Designing a minibinder against an elongation factor EFG domain-containing protein

The target is an elongation factor EFG domain-containing protein from Ecdysozoa.

Target sequence: MGKWQVLEPIMNVEVSCPSEYQGELIGQVSRRNGVLISTDDSNNWFTINAEVPLNDMFGFATELRSSTQGKGDYTMEYCRYSPARADLTQHLIEQYNQQLEANRLMKKKNK

Starting binder: GPFLSKEEALAKLKAMRDFYEKKGKERLAEQVQRQIEAVESYENAFVKLQYVPLYDKEDGKEYPMGFVDLLVYDDN

A model of the two together, with the target as the first chain:
Amino acid sequence: MGKWQVLEPIMNVEVSCPSEYQGELIGQVSRRNGVLISTDDSNNWFTINAEVPLNDMFGFATELRSSTQGKGDYTMEYCRYSPARADLTQHLIEQYNQQLEANRLMKKKNK
Amino acid sequence: GPFLSKEEALAKLKAMRDFYEKKGKERLAEQVQRQIEAVESYENAFVKLQYVPLYDKEDGKEYPMGFVDLLVYDDN
Repeated sequence: MGKWQVLEPIMNVEVSCPSEYQGELIGQVSRRNGVLISTDDSNNWFTINAEVPLNDMFGFATELRSSTQGKGDYTMEYCRYSPARADLTQHLIEQYNQQLEANRLMKKKNK
Repeated sequence: GPFLSKEEALAKLKAMRDFYEKKGKERLAEQVQRQIEAVESYENAFVKLQYVPLYDKEDGKEYPMGFVDLLVYDDN
């Protein structure tokens, strides 16, 4: 048999807030498995550029807004594909195998 | 099901790229095009398509963007 590999999008994320919230931003990016590329803290404005797996970005906008009193902002752009972590990989492969089995049963029923 | 063949995923991504080109959202369309190229580079791939809101700095609005997780099968 062949082997499965799961790749997920890695996003280049730029997030900023007033400098008083910089701990919140750093913590949130770190908890989402982000890799910090650079930071800037000037004019009382703190900005992070990071690479974050897309599957770890869900809920980020809501968390950012609530932890920065609506003053945090972010954008993200596709960067590249990278191998997914083992737990996501196993989960997606299991989901796919379940879909294959369901499709086989539907095909058998229709014949 | 939640997983698409490579061909089905490419069709949806190309439609999304064309939609954003028509709306004048060239940066969003370029991001979709890069995903298309990544998906095309794998011969045996299945995909899980996800829609994620993406912020456009130029108009301050969020747009649904499709992104794919790739399941690549090496049948050797």

Every structure and outcome here is a computed prediction, and none comes from a measurement.

What happens when the first round changes the binder's arginine 34 to glutamine, glutamine 50 to glutamate and leucine 54 to tyrosine? Arg34 rests on target Tyr78, Gln50 hydrogen-bonds to target Asn55 and touches Phe58, and Leu54 meets target Met76. Predicted binding is reduced. Tyr54 adds a hydrogen bond to the Met76 backbone, but Glu50 holds neither former partner, which may outweigh that gain. The starting binder remains the template, the best design so far and the base for each new round.

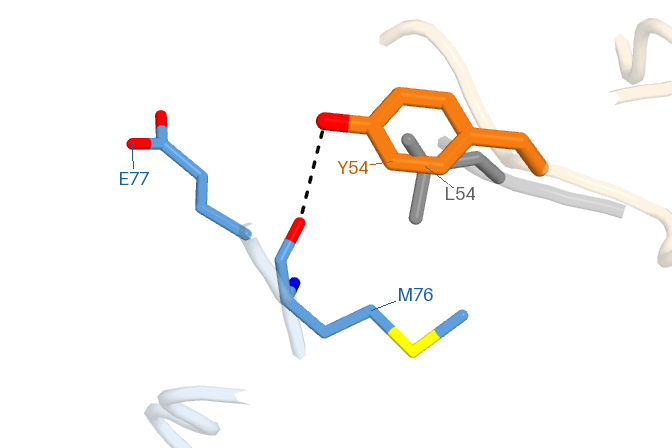
Leucine 54 to tyrosine beside target Met76 and Glu77, with the old side chain gray, the new one orange and target residues blue. These views use one predicted model apiece and draw its polar contacts as dashes; the description keeps to bonds found in a majority of the models.

What about phenylalanine 67 to aspartate, leucine 70 to alanine and valine 72 to isoleucine, all on the binder's second strand? Phe67 covers target Pro9, Met11 and Leu54, while Leu70 and Val72 pair backbones with target Leu7 and Gln5. Predicted binding is greatly reduced. Asp67 keeps only target Leu54, binder Leu71 takes over the Leu7 pairing, and Ile72 moves onto target Trp4, Val6 and Tyr96. The strand appears to slip by one residue, perhaps for lack of hydrophobic anchors.

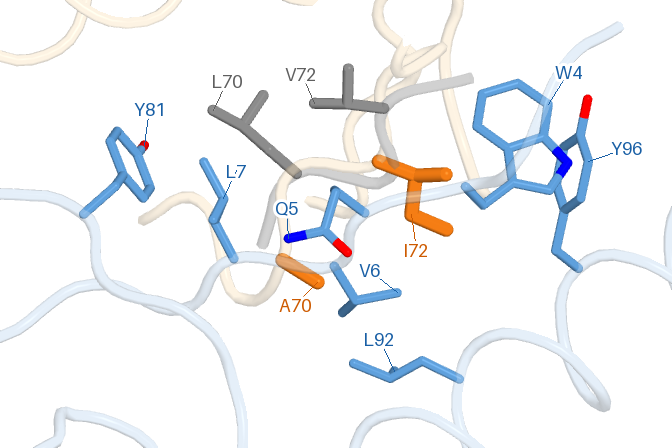
Valine 72 to isoleucine and leucine 70 to alanine, with target Trp4 through Leu7, Tyr81, Leu92 and Tyr96.

How does glutamine 50 to phenylalanine fare, on the first strand against target Asn55 and Phe58? Predicted binding is essentially unchanged, so the template stays. The ring lies against target Leu54 and Phe58, and this nonpolar contact may offset the lost hydrogen bond.

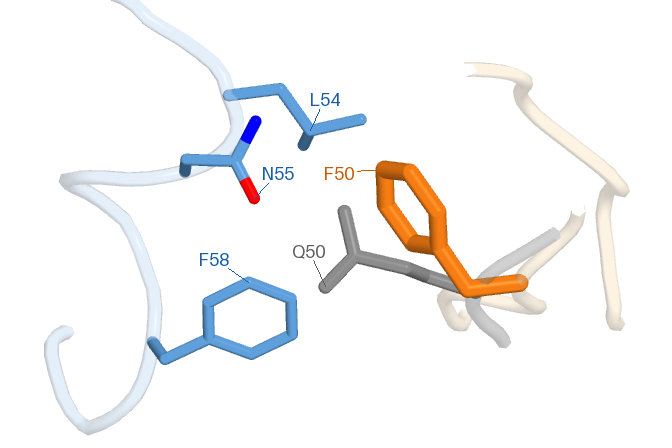
Glutamine 50 to phenylalanine beside target Leu54, Asn55 and Phe58.

What does phenylalanine 3 to leucine do, in a loop that leans on Leu92, Gln95, Tyr96 and Gln99 of a target helix? It reduces predicted binding. Leucine keeps the backbone hydrogen bond to Gln99 but no longer nestles against that residue or Leu92, suggesting that it covers too little of the helix.

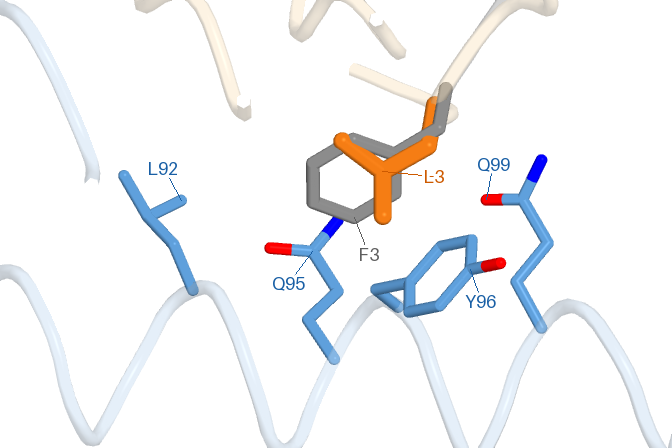
Phenylalanine 3 to leucine against target Leu92, Gln95, Tyr96 and Gln99.

And glutamine 50 to proline, at the contact with target Asn55 and Phe58? Predicted binding is reduced. Proline only grazes Asn55, and binder Lys48 loses its hydrogen bond to target Gln95. With a constrained backbone and no amide hydrogen, proline probably also suits the strand poorly.

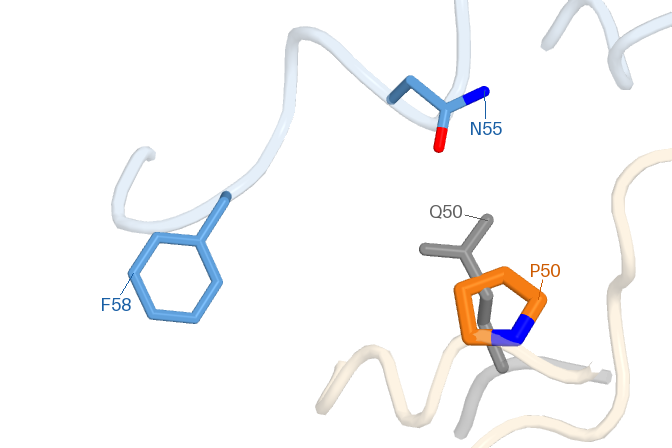
Glutamine 50 to proline near target Asn55 and Phe58.

What follows from glycine 1 to serine, arginine 34 to glutamate and alanine 38 to valine? Gly1 brushes target Gln99, while Arg34 and Ala38, on the second helix, meet target Tyr78 and Tyr81. Predicted binding is improved, and all three mutations enter the template. Ser1 makes no lasting contact, and the other two keep their partners. Valine may fit Tyr81 more snugly, but this round cannot assign the credit.

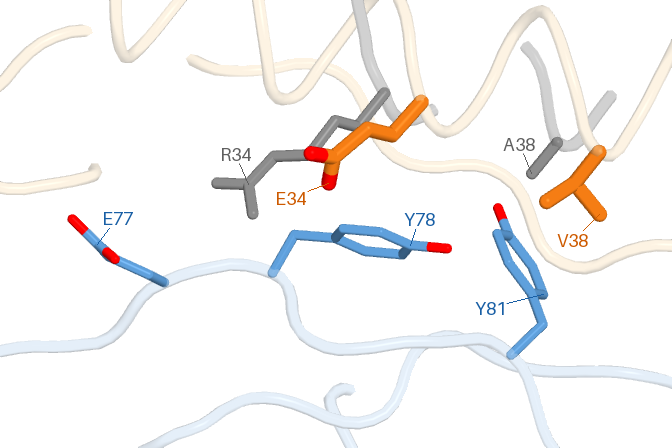
Arginine 34 to glutamate and alanine 38 to valine, with target Glu77, Tyr78 and Tyr81.

Does valine 68 to alanine matter, where the binder's backbone hydrogen-bonds to target Tyr81? It improves predicted binding, and Ala68 joins the template. The same bond persists, so the contacts do not explain the gain. Possibly a smaller side chain eases crowding.

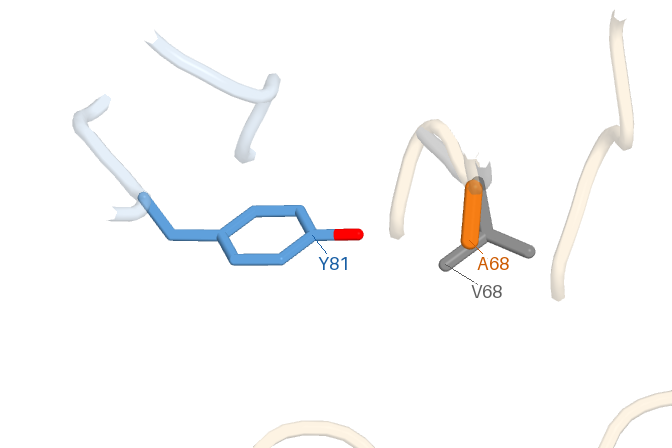
Valine 68 to alanine beside target Tyr81.

How does this template respond to glutamine 50 to phenylalanine, with Gln50 still touching target Asn55 and Phe58? Predicted binding is again about unchanged, and glutamine stays. The ring makes the same apparently even trade, giving up Asn55 for target Leu54 while keeping Phe58.

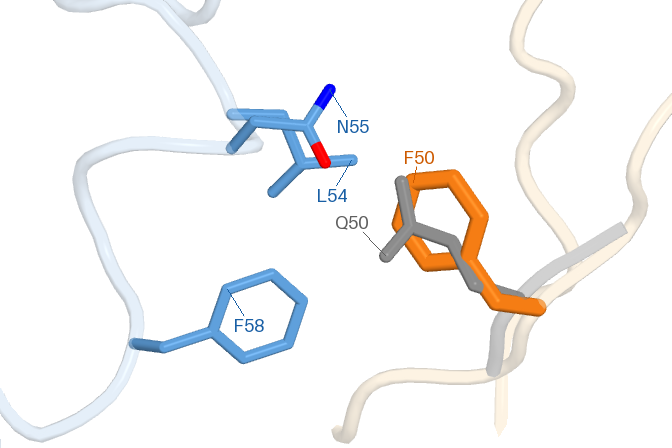
Glutamine 50 to phenylalanine among target Leu54, Asn55 and Phe58.

What if phenylalanine 3 to arginine comes with glutamine 50 to isoleucine and leucine 70 to tyrosine? Phe3 spans the target helix, Gln50 meets target Asn55 and Phe58, and Leu70 sits against target Leu7 and Tyr81. Predicted binding is sharply reduced. Arg3 merely skims target Leu92, Ile50 reaches only target Leu54, and Tyr70 retains just its backbone pairing. Lost packing at several sites is the likely cause.

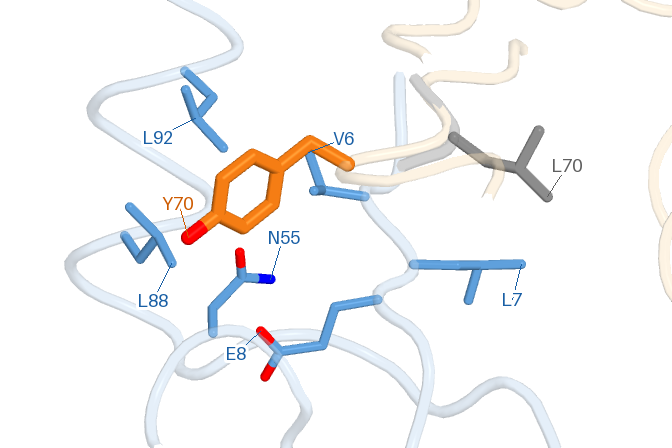
Leucine 70 to tyrosine, with the old binder laid onto the new pose, near target Val6, Leu7, Glu8, Asn55, Leu88 and Leu92.

What comes of tyrosine 55 to phenylalanine, whose original ring rests on target Thr75? Predicted binding is practically unchanged, and the template keeps tyrosine. Phenylalanine makes the same contact, so the hydroxyl seems to contribute little.

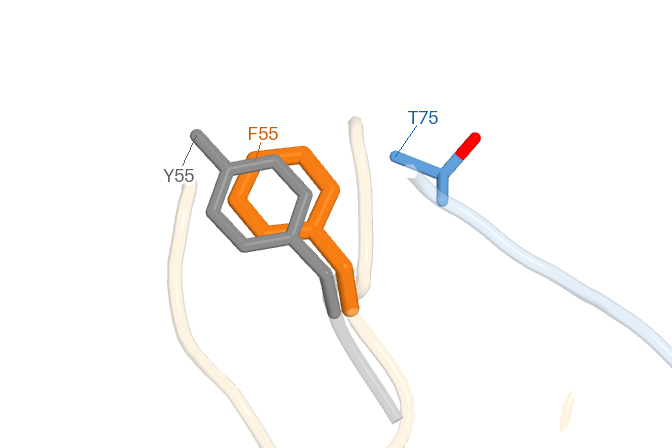
Tyrosine 55 to phenylalanine beside target Thr75.

How about glutamine 35 to asparagine, aspartate 69 to isoleucine and valine 72 to alanine? Gln35 touches target Tyr78 and Tyr81, Asp69 hydrogen-bonds to target Asn55 near Glu8, and Val72 lies along target Gln5. Together they reduce predicted binding. Asn35 loses Tyr78, Ile69 makes only glancing contacts, and Ala72 keeps just its backbone pairing. Binder Gln50 also lets go of Asn55, so both lost hydrogen bonds and thinner packing may contribute.

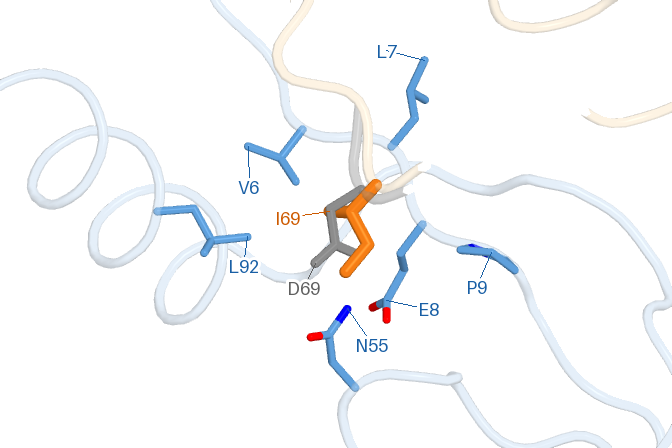
Aspartate 69 to isoleucine among target Val6 through Pro9, Asn55 and Leu92.

What does asparagine 44 to tyrosine do at a first-strand position with no stable target contact? Predicted binding is reduced. The ring scarcely reaches target Trp4, and binder Val72 gains contact with target Leu7. Neither change explains the decline.

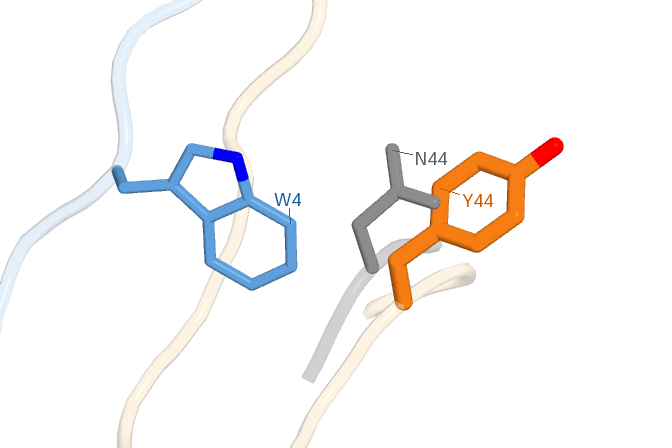
Asparagine 44 to tyrosine near target Trp4.

How does glutamine 50 to methionine affect the contact with target Asn55 and Phe58? This mutation reduces predicted binding. Methionine only brushes those residues and target Leu54. It may be too flexible to settle as phenylalanine does, and it lacks glutamine's hydrogen-bonding amide.

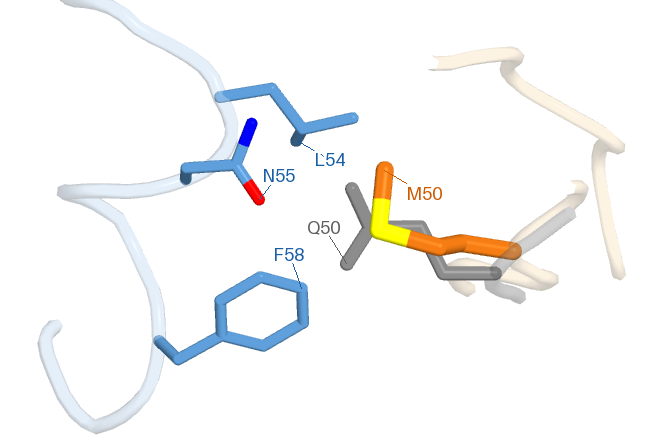
Glutamine 50 to methionine beside target Leu54, Asn55 and Phe58.

What happens with glutamate 34 to arginine, valine 38 to alanine and alanine 68 to valine, which restore starting residues? Glu34 touches target Tyr78, and the other two meet target Tyr81. Predicted binding is greatly reduced. Arg34 adds hydrogen bonds to the target backbone at Tyr78 and Cys79, and Val68 now presses on Tyr81, while binder Gln35 loses its packing there. The fit around Tyr81 may matter more than the added bonds.

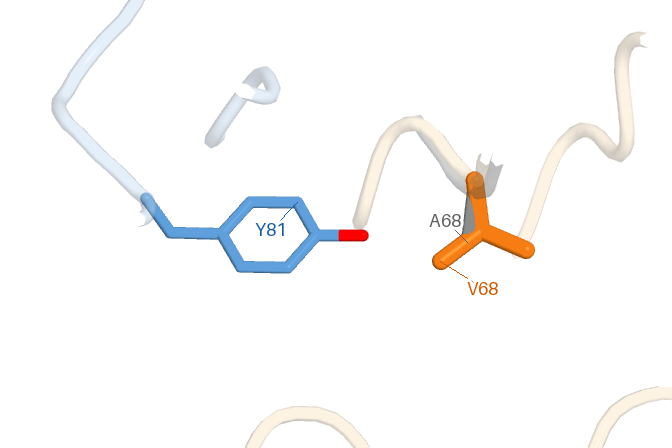
Alanine 68 to valine beside target Tyr81.

What of glutamine 31 to serine, phenylalanine 46 to alanine and leucine 70 to phenylalanine? Gln31 touches target Glu77 and hydrogen-bonds to the Tyr78 backbone, Phe46 bridges target Trp4 and Tyr96, and Leu70 meets target Leu7 and Tyr81. Predicted binding is reduced by a wide margin. Ser31 loses Glu77 and the hydrogen bond, Ala46 loses Trp4, and Phe70 keeps leucine's partners. The shortened side chains are plausible causes, though no mutation is tested alone.

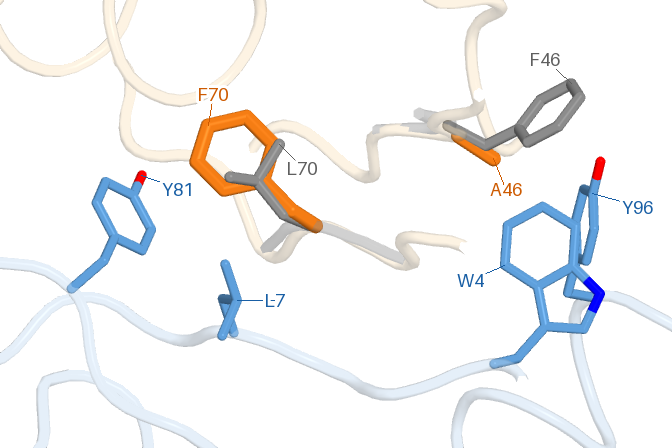
Leucine 70 to phenylalanine and phenylalanine 46 to alanine, with target Trp4, Leu7, Tyr81 and Tyr96.

Does valine 72 to histidine make a difference where the strand pairs with target Gln5? Predicted binding is roughly unchanged, so valine stays. Histidine adds a hydrogen bond to Gln5 and touches target Leu7, but binder Leu70 loses target Tyr81, perhaps cancelling the gain.

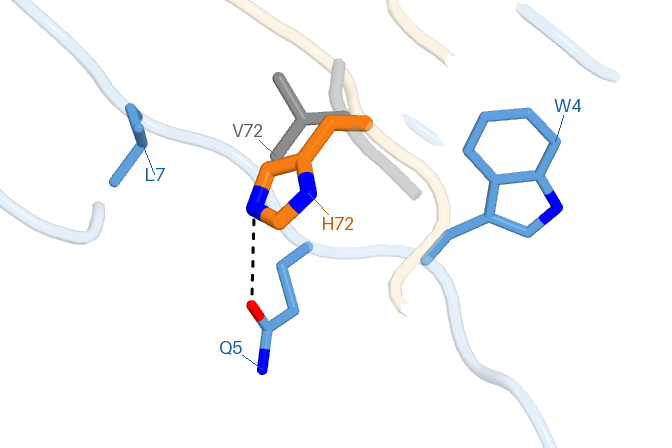
Valine 72 to histidine near target Trp4, Gln5 and Leu7.

How does phenylalanine 3 to tyrosine fare against target Leu92, Gln95, Tyr96 and Gln99? Predicted binding is reduced. Tyrosine hydrogen-bonds to the Leu92 backbone but, like leucine, gives up packing against Leu92 and Gln99. This patch seems to prefer a plain aromatic ring.

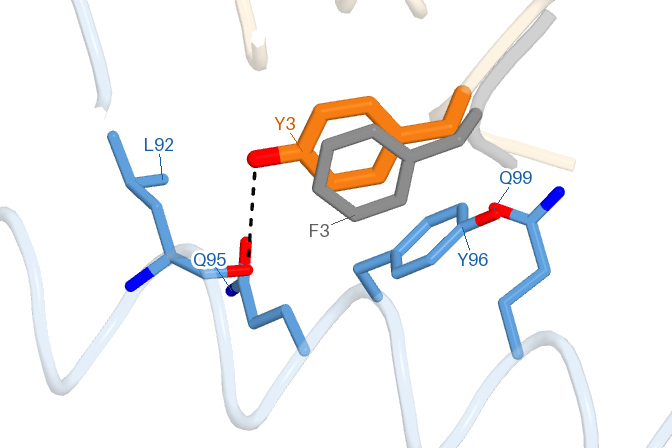
Phenylalanine 3 to tyrosine against target Leu92, Gln95, Tyr96 and Gln99.

What does glutamate 34 to arginine do alone, at the contact with target Tyr78? It reduces predicted binding. Arginine keeps Tyr78 and adds a hydrogen bond to the backbone of target Cys79. This isolates a preference for glutamate that the contacts leave unexplained.

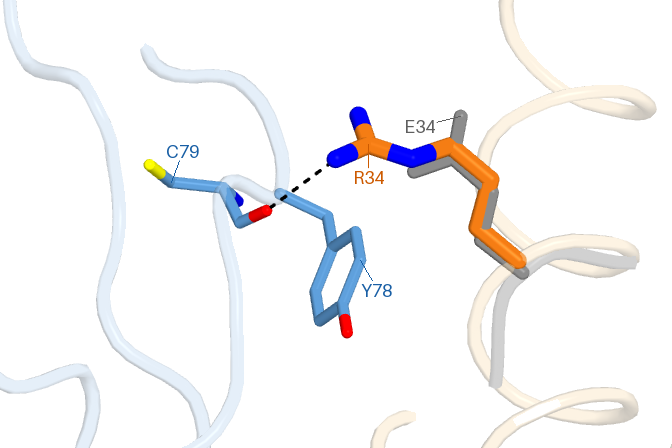
Glutamate 34 to arginine beside target Tyr78 and Cys79.

And aspartate 69 to threonine? Asp69 hydrogen-bonds to target Asn55, touches target Leu92 and lies near target Glu8. Predicted binding is improved, and Thr69 enters the template. Threonine keeps the Asn55 bond and settles against Glu8, while binder Val52 gains target Met76 and binder Leu70 loses its packing against target Leu7. The likely benefit is relief of repulsion between two negative charges with the hydrogen bond intact. Isoleucine, tried earlier with other mutations, removes both charge and bond.

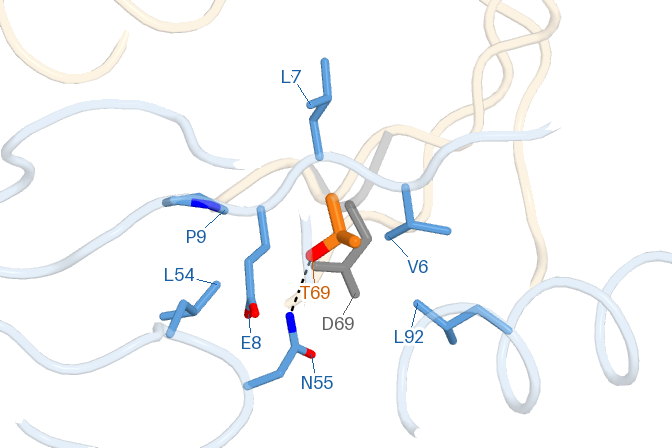
Aspartate 69 to threonine among target Val6 through Pro9, Leu54, Asn55 and Leu92.

That template is the best design overall. It carries Ser1, Glu34, Val38, Ala68 and Thr69, its interface is modelled with confidence, and its predicted binding is greatly improved over the start.

Final binder: SPFLSKEEALAKLKAMRDFYEKKGKERLAEQVQEQIEVVESYENAFVKLQYVPLYDKEDGKEYPMGFATLLVYDDN

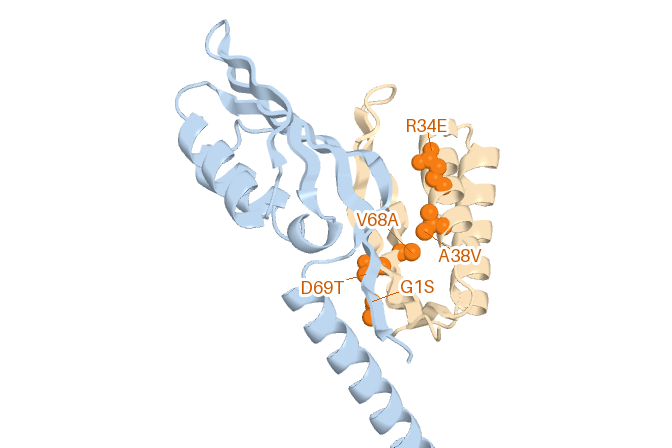
The final complex, with the target pale blue, the binder pale orange and side chains that differ from the start as orange spheres.

The predictions favor a binder strand whose positions 70, 72 and 74 pair backbones with target Leu7, Gln5 and Lys3, surrounded by hydrophobic side chains. Binder Phe3, on the target helix, outperforms both leucine and tyrosine. Binder Phe46 against target Trp4 and Tyr96, binder Phe67 over target Pro9, Met11 and Leu54, and binder Leu70 against target Tyr81 also look worth keeping, though that evidence comes from combined mutations.

Around target Tyr78 and Tyr81, the favored binder set is Gln31, Glu34, Gln35, Val38 and a small Ala68, with single mutations supporting positions 34 and 68. Position 69 does best with a neutral polar side chain that can bond to target Asn55. Position 50 accepts glutamine or phenylalanine, both of which reach target Phe58, while position 55 tolerates phenylalanine and position 72 histidine.

The predictions argue against a negative charge at 69 beside target Glu8, arginine at 34, tyrosine at 44, proline or methionine at 50, and stripping away hydrophobic anchors. An extra hydrogen bond is no guarantee of better predicted binding here, particularly when it costs packing.